Editing a minibinder against quinone reductase

A methionine sits in a loop of quinone reductase, with a proline beside it and an arginine in the helix just beyond. Its side chain is long, flexible and nonpolar. What should a binder offer a surface like this?

The target, quinone reductase: MSGSARRGSLNQRLLNVAVQGAIAAGAEVTVVSLSDFPLPFFDSELEKEQGVPANALDLQKLFSEHDALLVASPDYNGGYTALLKNTLDWMSRPTTEKVSGMALFANKPTAVISASPGPMGGIRSMLAMRGVLEKLGAVLIPQTFTLGVAHQAFAENGQLVNPQVEGEVKAVGAALAKVSGALRQA

The starting design, a helical minibinder of 92 residues: SAAEERQRQFRELEAEIYRLHRIRERLRKEFEAGDDSKLERIEGELETLIALYEAAAAKAERRGQLDIVRLMRQGAGKSENLLAAVRERMAQ

Backbone model:
């Protein structure tokens, strides 16, 4: 999933390339746009009064049906977006089956990538988001990618103009698929 | 402390990325301005810039800063592409 609500964002474009790598390695991929799952800001009083939002429960169910998570984390002010963090906060709440939503992340192979117009490519957002996902119980694979000066990196067709960089991004998705397959058989 | 030293090393490499990026952007703007009398200087500065990116990548690799290595190599690649465009115009 991408931490940006904008279709065609730099991080969505990067995610699409990594997804191509995962598909080529045999993964069945569902791409989630967070704009399709609007959520109020997380608030424990809101949860007490109204329960977990239906959109969060839908995301929880979707996650329960998948063996891995790939996150494109935009860099806003040297960190992850409020949108992405808020989504994870709601997903950590109890499921319809009355178990902690953190169970959805437990032992789930997870990769984080980032793209930015700046030369650092969102490295701080990527590192911070890995910390959040680790706390939720995810198994962060060591393969990451940060794409610097990303507004100059894509062709009109959405592919990366540098084929070596494109191969590196695809390799993150492929590695995630491989680790996920191995853990499922263990 | 080891943590403070790792943080200092990261900030040093981060500052280097920004310095090299500013140089490349200046050279790109000068090339796009179309003054052919500057092409030989731009070519030479790009050659130096590529060498600086590669030296910084090697330093980052020795320090185990693999995310930084990738960013330095991306910068080198963009600089190589610009250098090729400069040389193509010089050949016209």
């Amino acid at each position: 999933m991408s931490g940006s609500a904008r279709r065609g964002s730099l991080n969505q474009r990067l995610l699409n390339v990594a997804v191509q790598g995962a598909i080529a390695a045999g993964a069945e991929v569902t791409v989630v746009s967070l704009s399709d799952f609007p959520l109020p800001f997380f608030d424990s009083e809101l949860e007490k009064e109204q329960g977990v939002p239906a959109n969060a429960l839908d995301l929880q169910k979707l996650f329960s049906e998948h063996d891995a998570l790939l996150v494109a984390s935009p860099d806003y002010n040297g960190g992850y977006t409020a949108l992405l963090k808020n989504t994870l906060d709601w997903m950590s709440r109890p499921t319809t089956e009355k178990v902690s939503g953190m169970a959805l992340f437990a032992n789930k192979p997870t990769a984080v990538i980032s793209a930015s117009p700046g030369p650092m490519g969102g490295i701080r957002s990527m590192l911070a988001m890995r910390g959040v996902l680790e706390k939720l119980g995810a198994v962060l694979i060591p393969q990451t990618f940060t794409l610097g000066v990303a507004h100059q990196a894509f062709a009109e067709n959405g592919q990366l103009v540098n084929p070596q960089v494109e191969g590196e991004v695809k390799a993150v998705g492929a590695a995630l698929a491989k680790v996920s397959g191995a853990l499922r058989q263990a | 402390s080891a943590a403070e030293e790792r943080q200092r090393q990261f900030r040093e490499l981060e500052a280097e990325i920004y310095r090299l990026h500013r140089i490349r952007e200046r050279l790109r703007k000068e090339f796009e301005a179309g003054d052919d009398s500057k092409l030989e200087r731009i070519e030479g500065e790009l050659e130096t810039l590529i060498a600086l990116y590669e030296a910084a990548a090697a330093k980052a690799e020795r320090r185990g800063q693999l995310d930084i290595v990738r960013l330095m190599r991306q910068g080198a690649g963009k600089s190589e592409n610009l250098l090729a465009a400069v040389r193509e115009r010089m050949a016209q």

Every effect described here rests on a computed assessment of a modelled interface, so neither structures nor outcomes are measured. Each round edits the baseline, the best design so far, beginning with a design that cannot be confidently placed on the target. Target residues are labelled as such, and all others are the binder's.

Round 1. What does an added hydroxyl do in F10→Y, on helix 1?

Result: a predicted loss. Neither version has a reliable placement, so no contact can explain the difference.

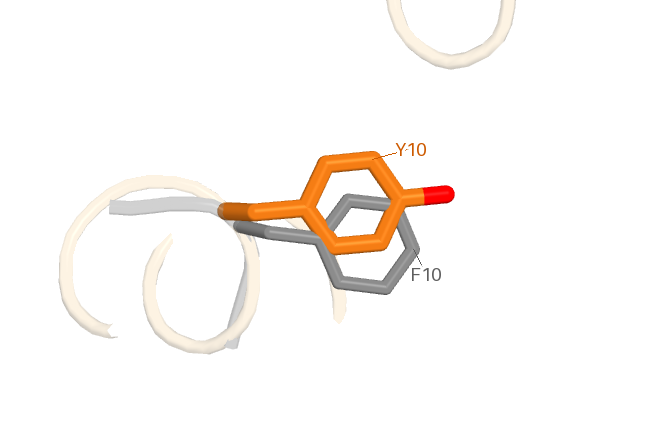
F10→Y with the old binder overlaid on the new pose, old side chain gray and new orange; target residues, blue in close-ups, are too distant to appear. Each close-up shows one of several predicted models, with close polar atoms joined by dashes; a bond that most other predictions lack is treated as absent in the text.

Round 2. What if helix 3 gives up a positive charge, with R70→L?

Result: computed binding goes down. The binder's position remains uncertain, leaving the cause open, and the starting design stays as the baseline.

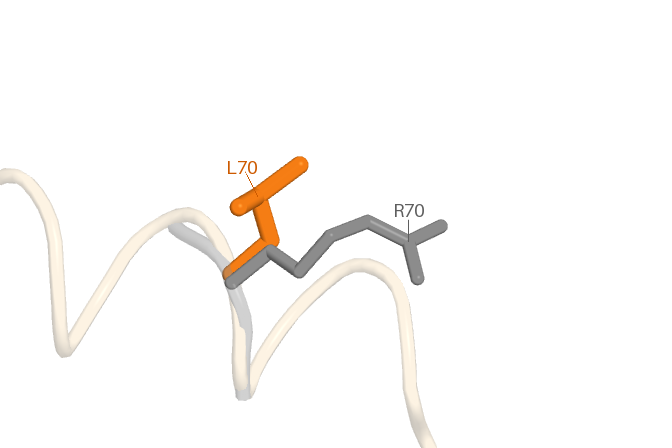
R70→L with the old binder overlaid on the new pose and no target residue near enough to draw.

Round 3. How does an aromatic ring fare on helix 3, in I68→F?

Result: the edit is predicted to strengthen binding. The binder now takes a definite position, with F68 against target M120, the loop methionine, and target I123 in the adjoining helix. A broad ring plausibly covers this nonpolar pair better than isoleucine can. F68 is carried forward.

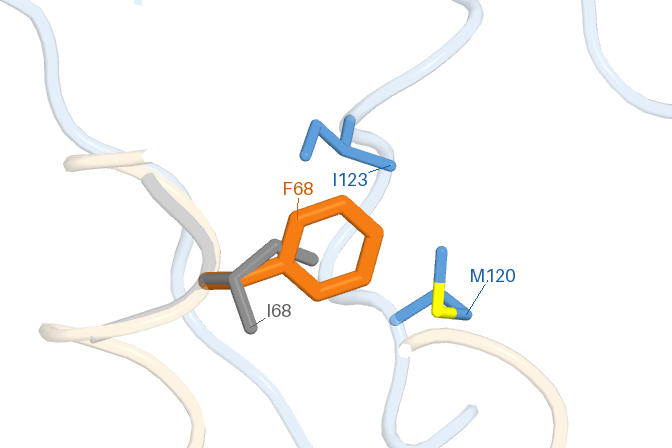
I68→F beside target M120 and I123.

Round 4. What follows from rearranging the charges of helix 1 with E14→I + I17→R?

Result: a large predicted loss. In the baseline, E14 lies against target M120 and forms a salt bridge with target R124, while I17 covers target P119 and M120. The variant has no dependable placement. Removing the bridge or bringing a charge to the nonpolar loop could each be responsible.

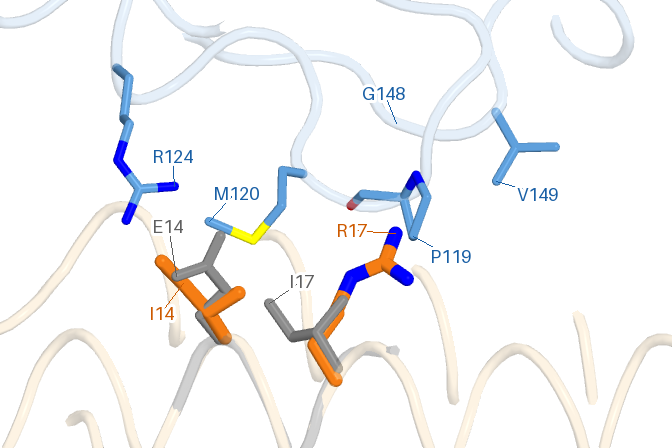
E14→I + I17→R overlaid on the earlier pose, with target P119, M120, R124, G148 and V149.

Round 5. Suppose an acid on helix 3 turns nonpolar, D67→L: what then?

Result: computed binding falls sharply. D67 rests against target I123, which might seem a natural partner for leucine, yet the complex is no longer modelled with confidence. That contact does not explain the loss.

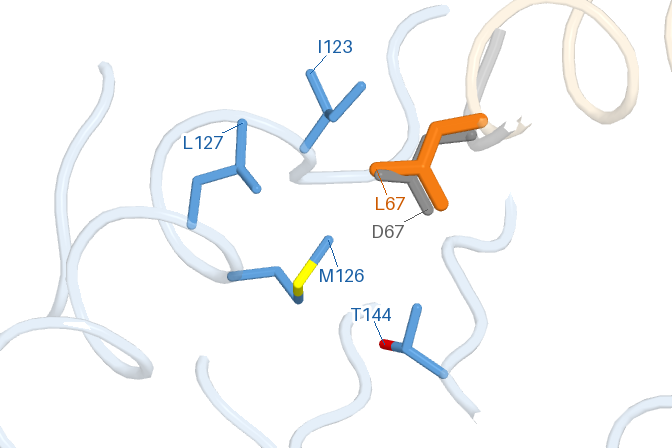
D67→L near target I123, M126, L127 and T144.

Round 6. What does E14→H do on helix 1?

Result: it is predicted to impair binding severely, and the binder's placement becomes uncertain. Histidine is mostly neutral, so a likely cause is the missing negative charge opposite target R124.

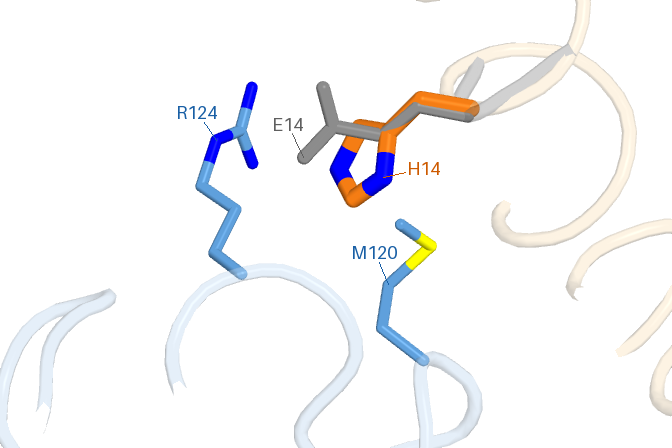
E14→H overlaid on the earlier pose, with target M120 and R124.

Round 7. What comes of K78→Y, farther along helix 3?

Result: a large predicted gain. Lysine simply leaned on target V149. Tyrosine hydrogen-bonds to the backbone of target G148 and V149 and fits against both, as well as target A153. Elsewhere, R24 gains a hydrogen bond to target Q152. Because glycine leaves its backbone accessible, a flat ring tipped with a hydroxyl probably suits this second loop. Y78 joins the baseline.

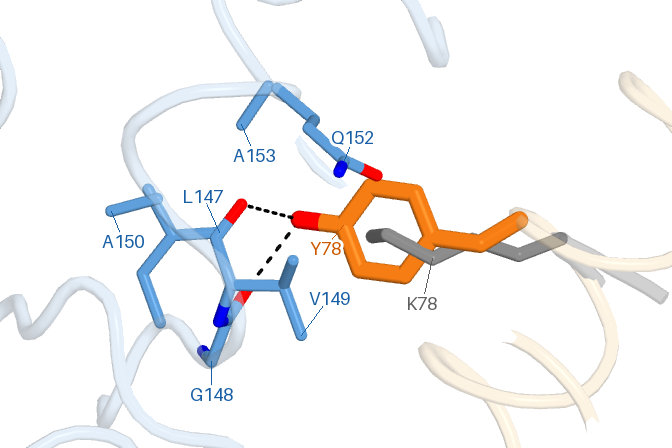
K78→Y with target L147, G148, V149, A150, Q152 and A153.

Round 8. And a tyrosine on helix 1, R24→Y?

Result: predicted binding is essentially unchanged. Arginine and tyrosine both hydrogen-bond to target Q152, suggesting that its amide accepts either partner. The baseline keeps R24.

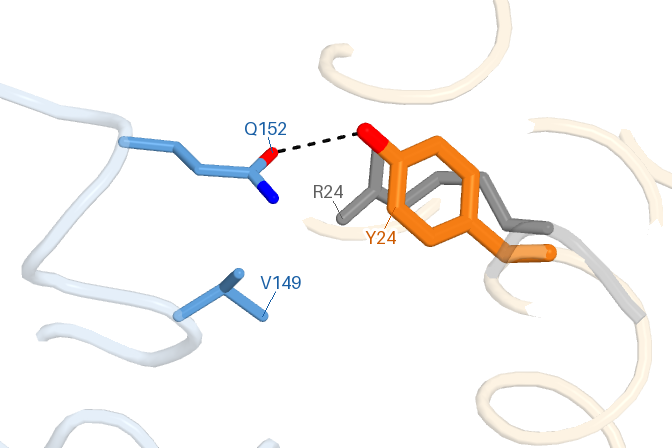
R24→Y beside target V149 and Q152.

Round 9. How does A51→E + L71→V play out, on helices 2 and 3?

Result: computed binding goes up. Position 51 makes no lasting contact with the target in either form. L71 touched target M120 and T146, whereas the shorter valine meets target I123. R70 gains contact with target T144, while D67 loses a hydrogen bond to that residue and Y78 leaves target A153. Valine seems the likelier contributor because it sits at the interface, but neither edit is tested alone. Both are carried forward.

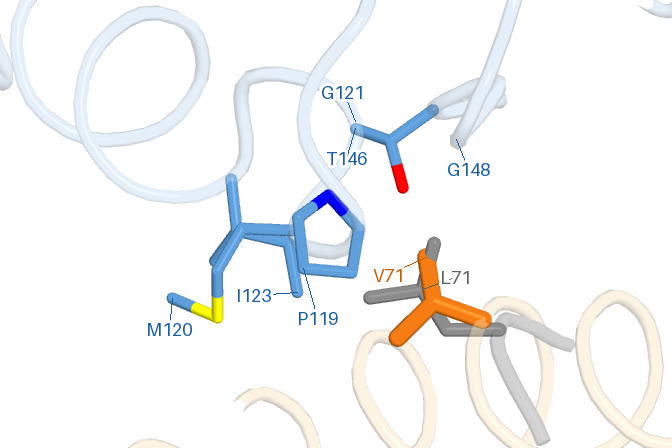
L71→V among target P119, M120, I123, T146 and G148.

Round 10. What about tryptophans on helices 1 and 3, Y18→W + D67→W?

Result: the pair is predicted to weaken binding. Position 18 keeps target P119 but loses target M120. W67 retains target I123, reaches target M120 and hydrogen-bonds to target T146. However, F68 parts from target I123, and R70 from target T144. The bulky rings may displace useful neighbours, though their effects cannot be separated.

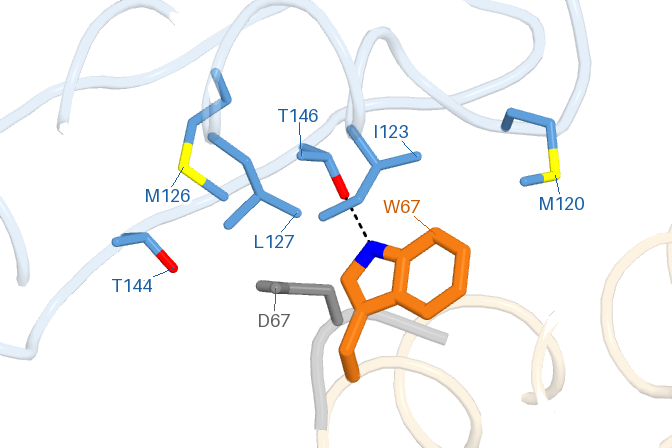
D67→W with target M120, I123, M126, L127, T144 and T146.

Round 11. What happens when helix 3 carries its hydroxyl on a shorter side chain, Y78→T?

Result: computed binding drops steeply. Tyrosine's packing and backbone hydrogen bonds at target G148 and V149 disappear, and threonine finds no stable partner. H21 also loses target V149, and Q74 loses target F145. Apparently a hydroxyl is not enough without the ring's reach and surface.

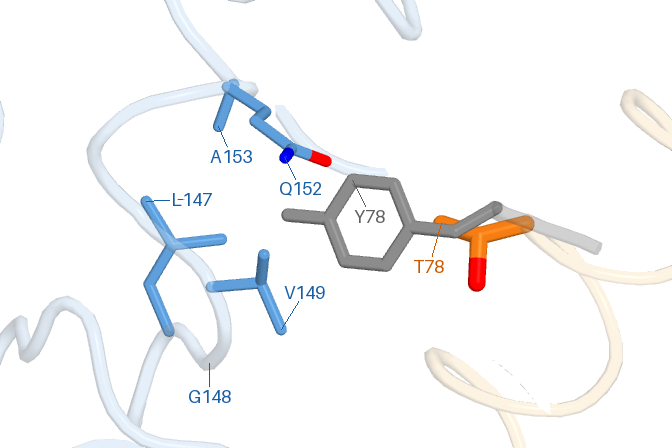
Y78→T with target L147, G148, V149, Q152 and A153.

Round 12. How does F10→Y behave on the present baseline?

Result: once again, a predicted loss. F10 nestles against target M120, I123 and R124, and tyrosine gives up the isoleucine. R70 also leaves target T144, although E25 gains a hydrogen bond to target Q152. The added hydroxyl may fit poorly on this largely nonpolar patch.

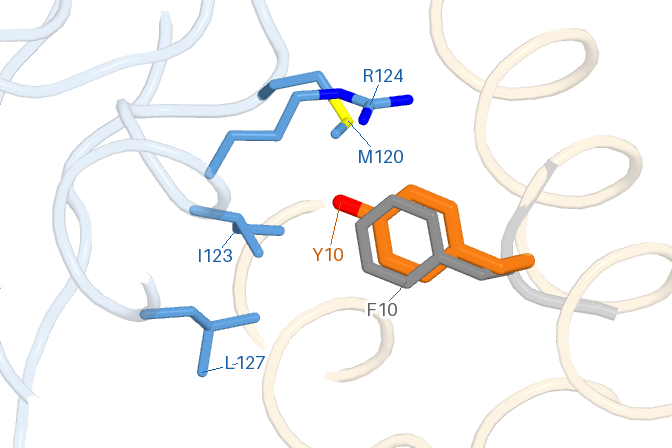
F10→Y beside target M120, I123, R124 and L127.

Round 13. What is the effect of redistributing bulk along helix 3 with R70→A + Q74→W?

Result: binding is predicted to weaken greatly. R70 lay along target T144 and F145. Q74 touched target F145 and L147 in the strand and hydrogen-bonded to the backbone of target T146 and G148. With both replaced, no trustworthy arrangement emerges, and either edit could be the cause.

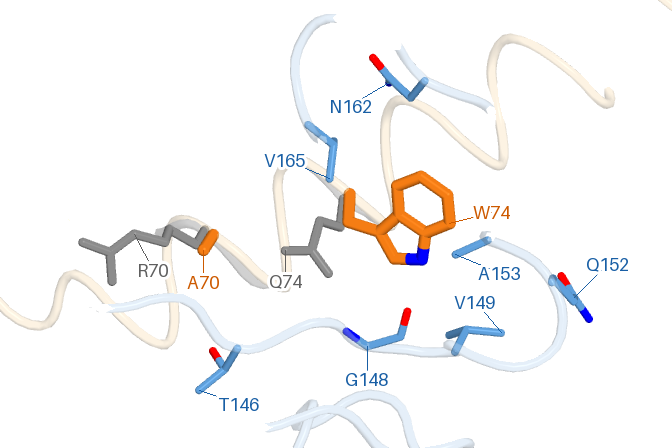
R70→A + Q74→W overlaid on the earlier pose, with target residues including T146, G148, V149 and Q152.

Round 14. What if one polar side chain replaces another, Q74→S?

Result: a large predicted loss. Serine only grazes target G148, giving up glutamine's backbone hydrogen bonds and strand packing, and R70 slips off target T144. This single edit suggests that position 74 needs enough length to deliver its polar group to the backbone.

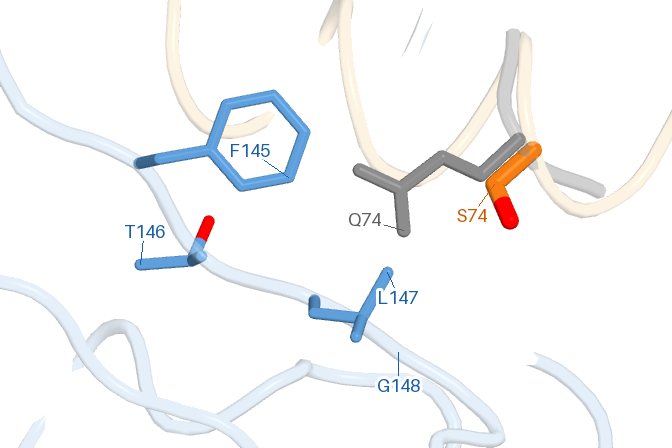
Q74→S alongside target F145, T146, L147 and G148.

Round 15. Where does R28→S + V71→H lead, on helices 1 and 3?

Result: computed binding goes far down. Serine gives up R28's faint contact with target Q152. Histidine trades valine's contact with target I123 for packing against target M120 and T146, plus hydrogen bonds to target T146 and the backbone of target P119 and M120. Y78 regains target A153, but F10 loses target M120, I123 and R124. Perhaps the new bonds cannot repay the loss of F10's packing, though neither edit is isolated.

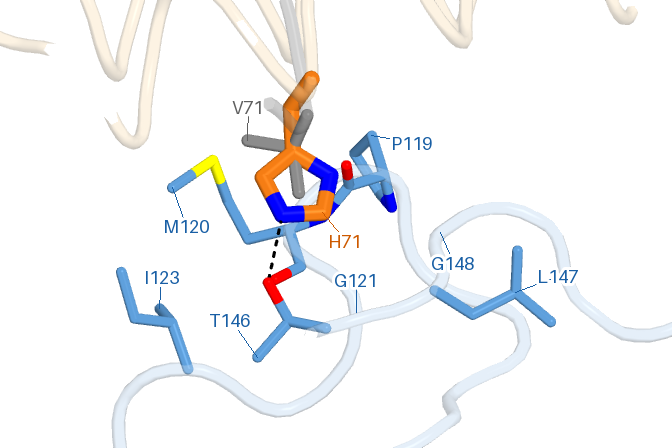
V71→H among target P119, M120, I123, T146 and their neighbours.

Round 16. What does F10→Y + E25→D do, with both edits on helix 1?

Result: it is predicted to impair binding heavily. F10 covered target M120, I123 and R124, while E25 merely brushed target Q152, and the variant cannot be reliably positioned. F10→Y alone cost less, so the shorter acid appears to add to the damage in this pairing, though its marginal contact does not explain why.

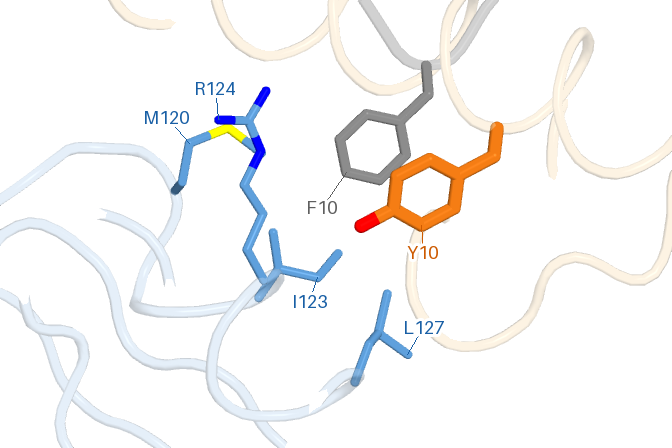
F10→Y from the paired edit, with target M120, I123, R124 and L127.

Round 17. How does a charge reversal on helix 1, E14→K, turn out?

Result: computed binding declines. Lysine still touches target M120, but the salt bridge becomes a positive charge close to target R124, and repulsion is a reasonable inference. I17 loses target M120, while V71 picks it up and E25 hydrogen-bonds to target Q152. The loss is milder than with histidine, but the baselines differ, so the two cannot be ranked directly.

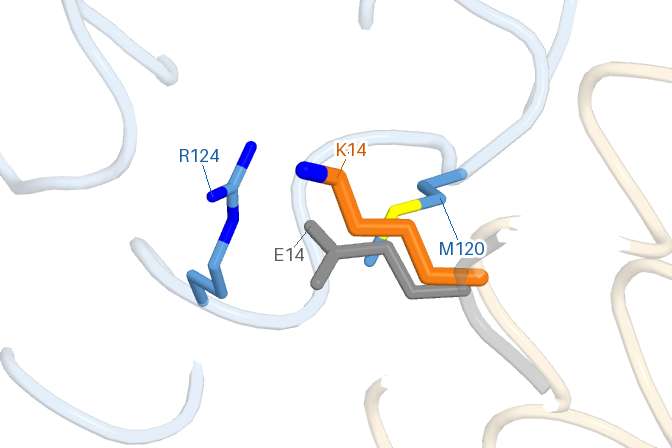
E14→K beside target M120 and R124.

Round 18. What does removing a hydroxyl from helix 1 do, in Y18→F?

Result: predicted binding stays about level. Either ring covers target P119 and M120, suggesting that the hydroxyl adds little. Elsewhere, Y78 gains contact with target Q152 and R70 loses target T144. Y18 is retained.

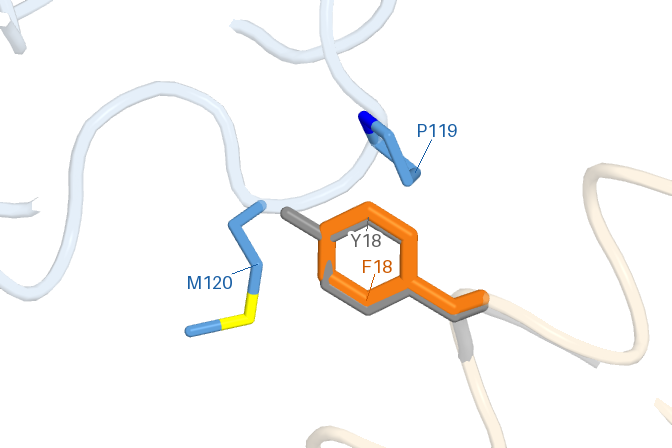
Y18→F beside target P119 and M120.

The best design overall comes from round 9 and carries A51→E + I68→F + L71→V + K78→Y. It shows a large predicted gain over the start, with a confidently modelled interface.

Its sequence: SAAEERQRQFRELEAEIYRLHRIRERLRKEFEAGDDSKLERIEGELETLIELYEAAAAKAERRGQLDFVRVMRQGAGYSENLLAAVRERMAQ

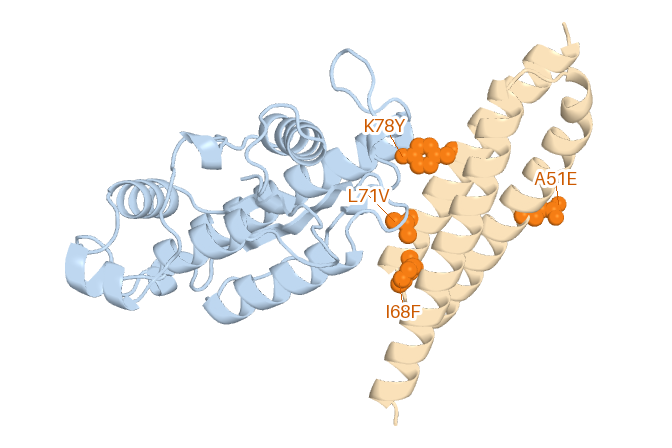
The whole final complex, target pale blue and binder pale orange, with side chains that differ from the start as orange spheres.

So what does this target want from a binder? The predictions favor nonpolar cover for target P119, M120 and I123, supplied by helices 1 and 3. That means phenylalanine at positions 10 and 68, isoleucine at 17, and tyrosine or phenylalanine at 18. A compact valine at 71 also fits, although the evidence for positions 17 and 71 comes only from paired edits. Beside this patch, glutamate at 14 is favored opposite target R124.

Along the target's strand and second loop, the predictions favor side chains that both pack and reach the backbone with hydrogen bonds: glutamine at 74 for target T146 and G148, and tyrosine at 78 for target G148 and V149. H21, D67 and R70 complete the modelled interface, while position 24 accepts arginine or tyrosine.

The predictions argue against short side chains at 74 or 78, loss of the acid at 14, a hydroxyl at 10 and leucine at 67. They also suggest caution with larger rings at 67 and 71, where variants made new contacts, lost established ones and ended with weaker computed binding.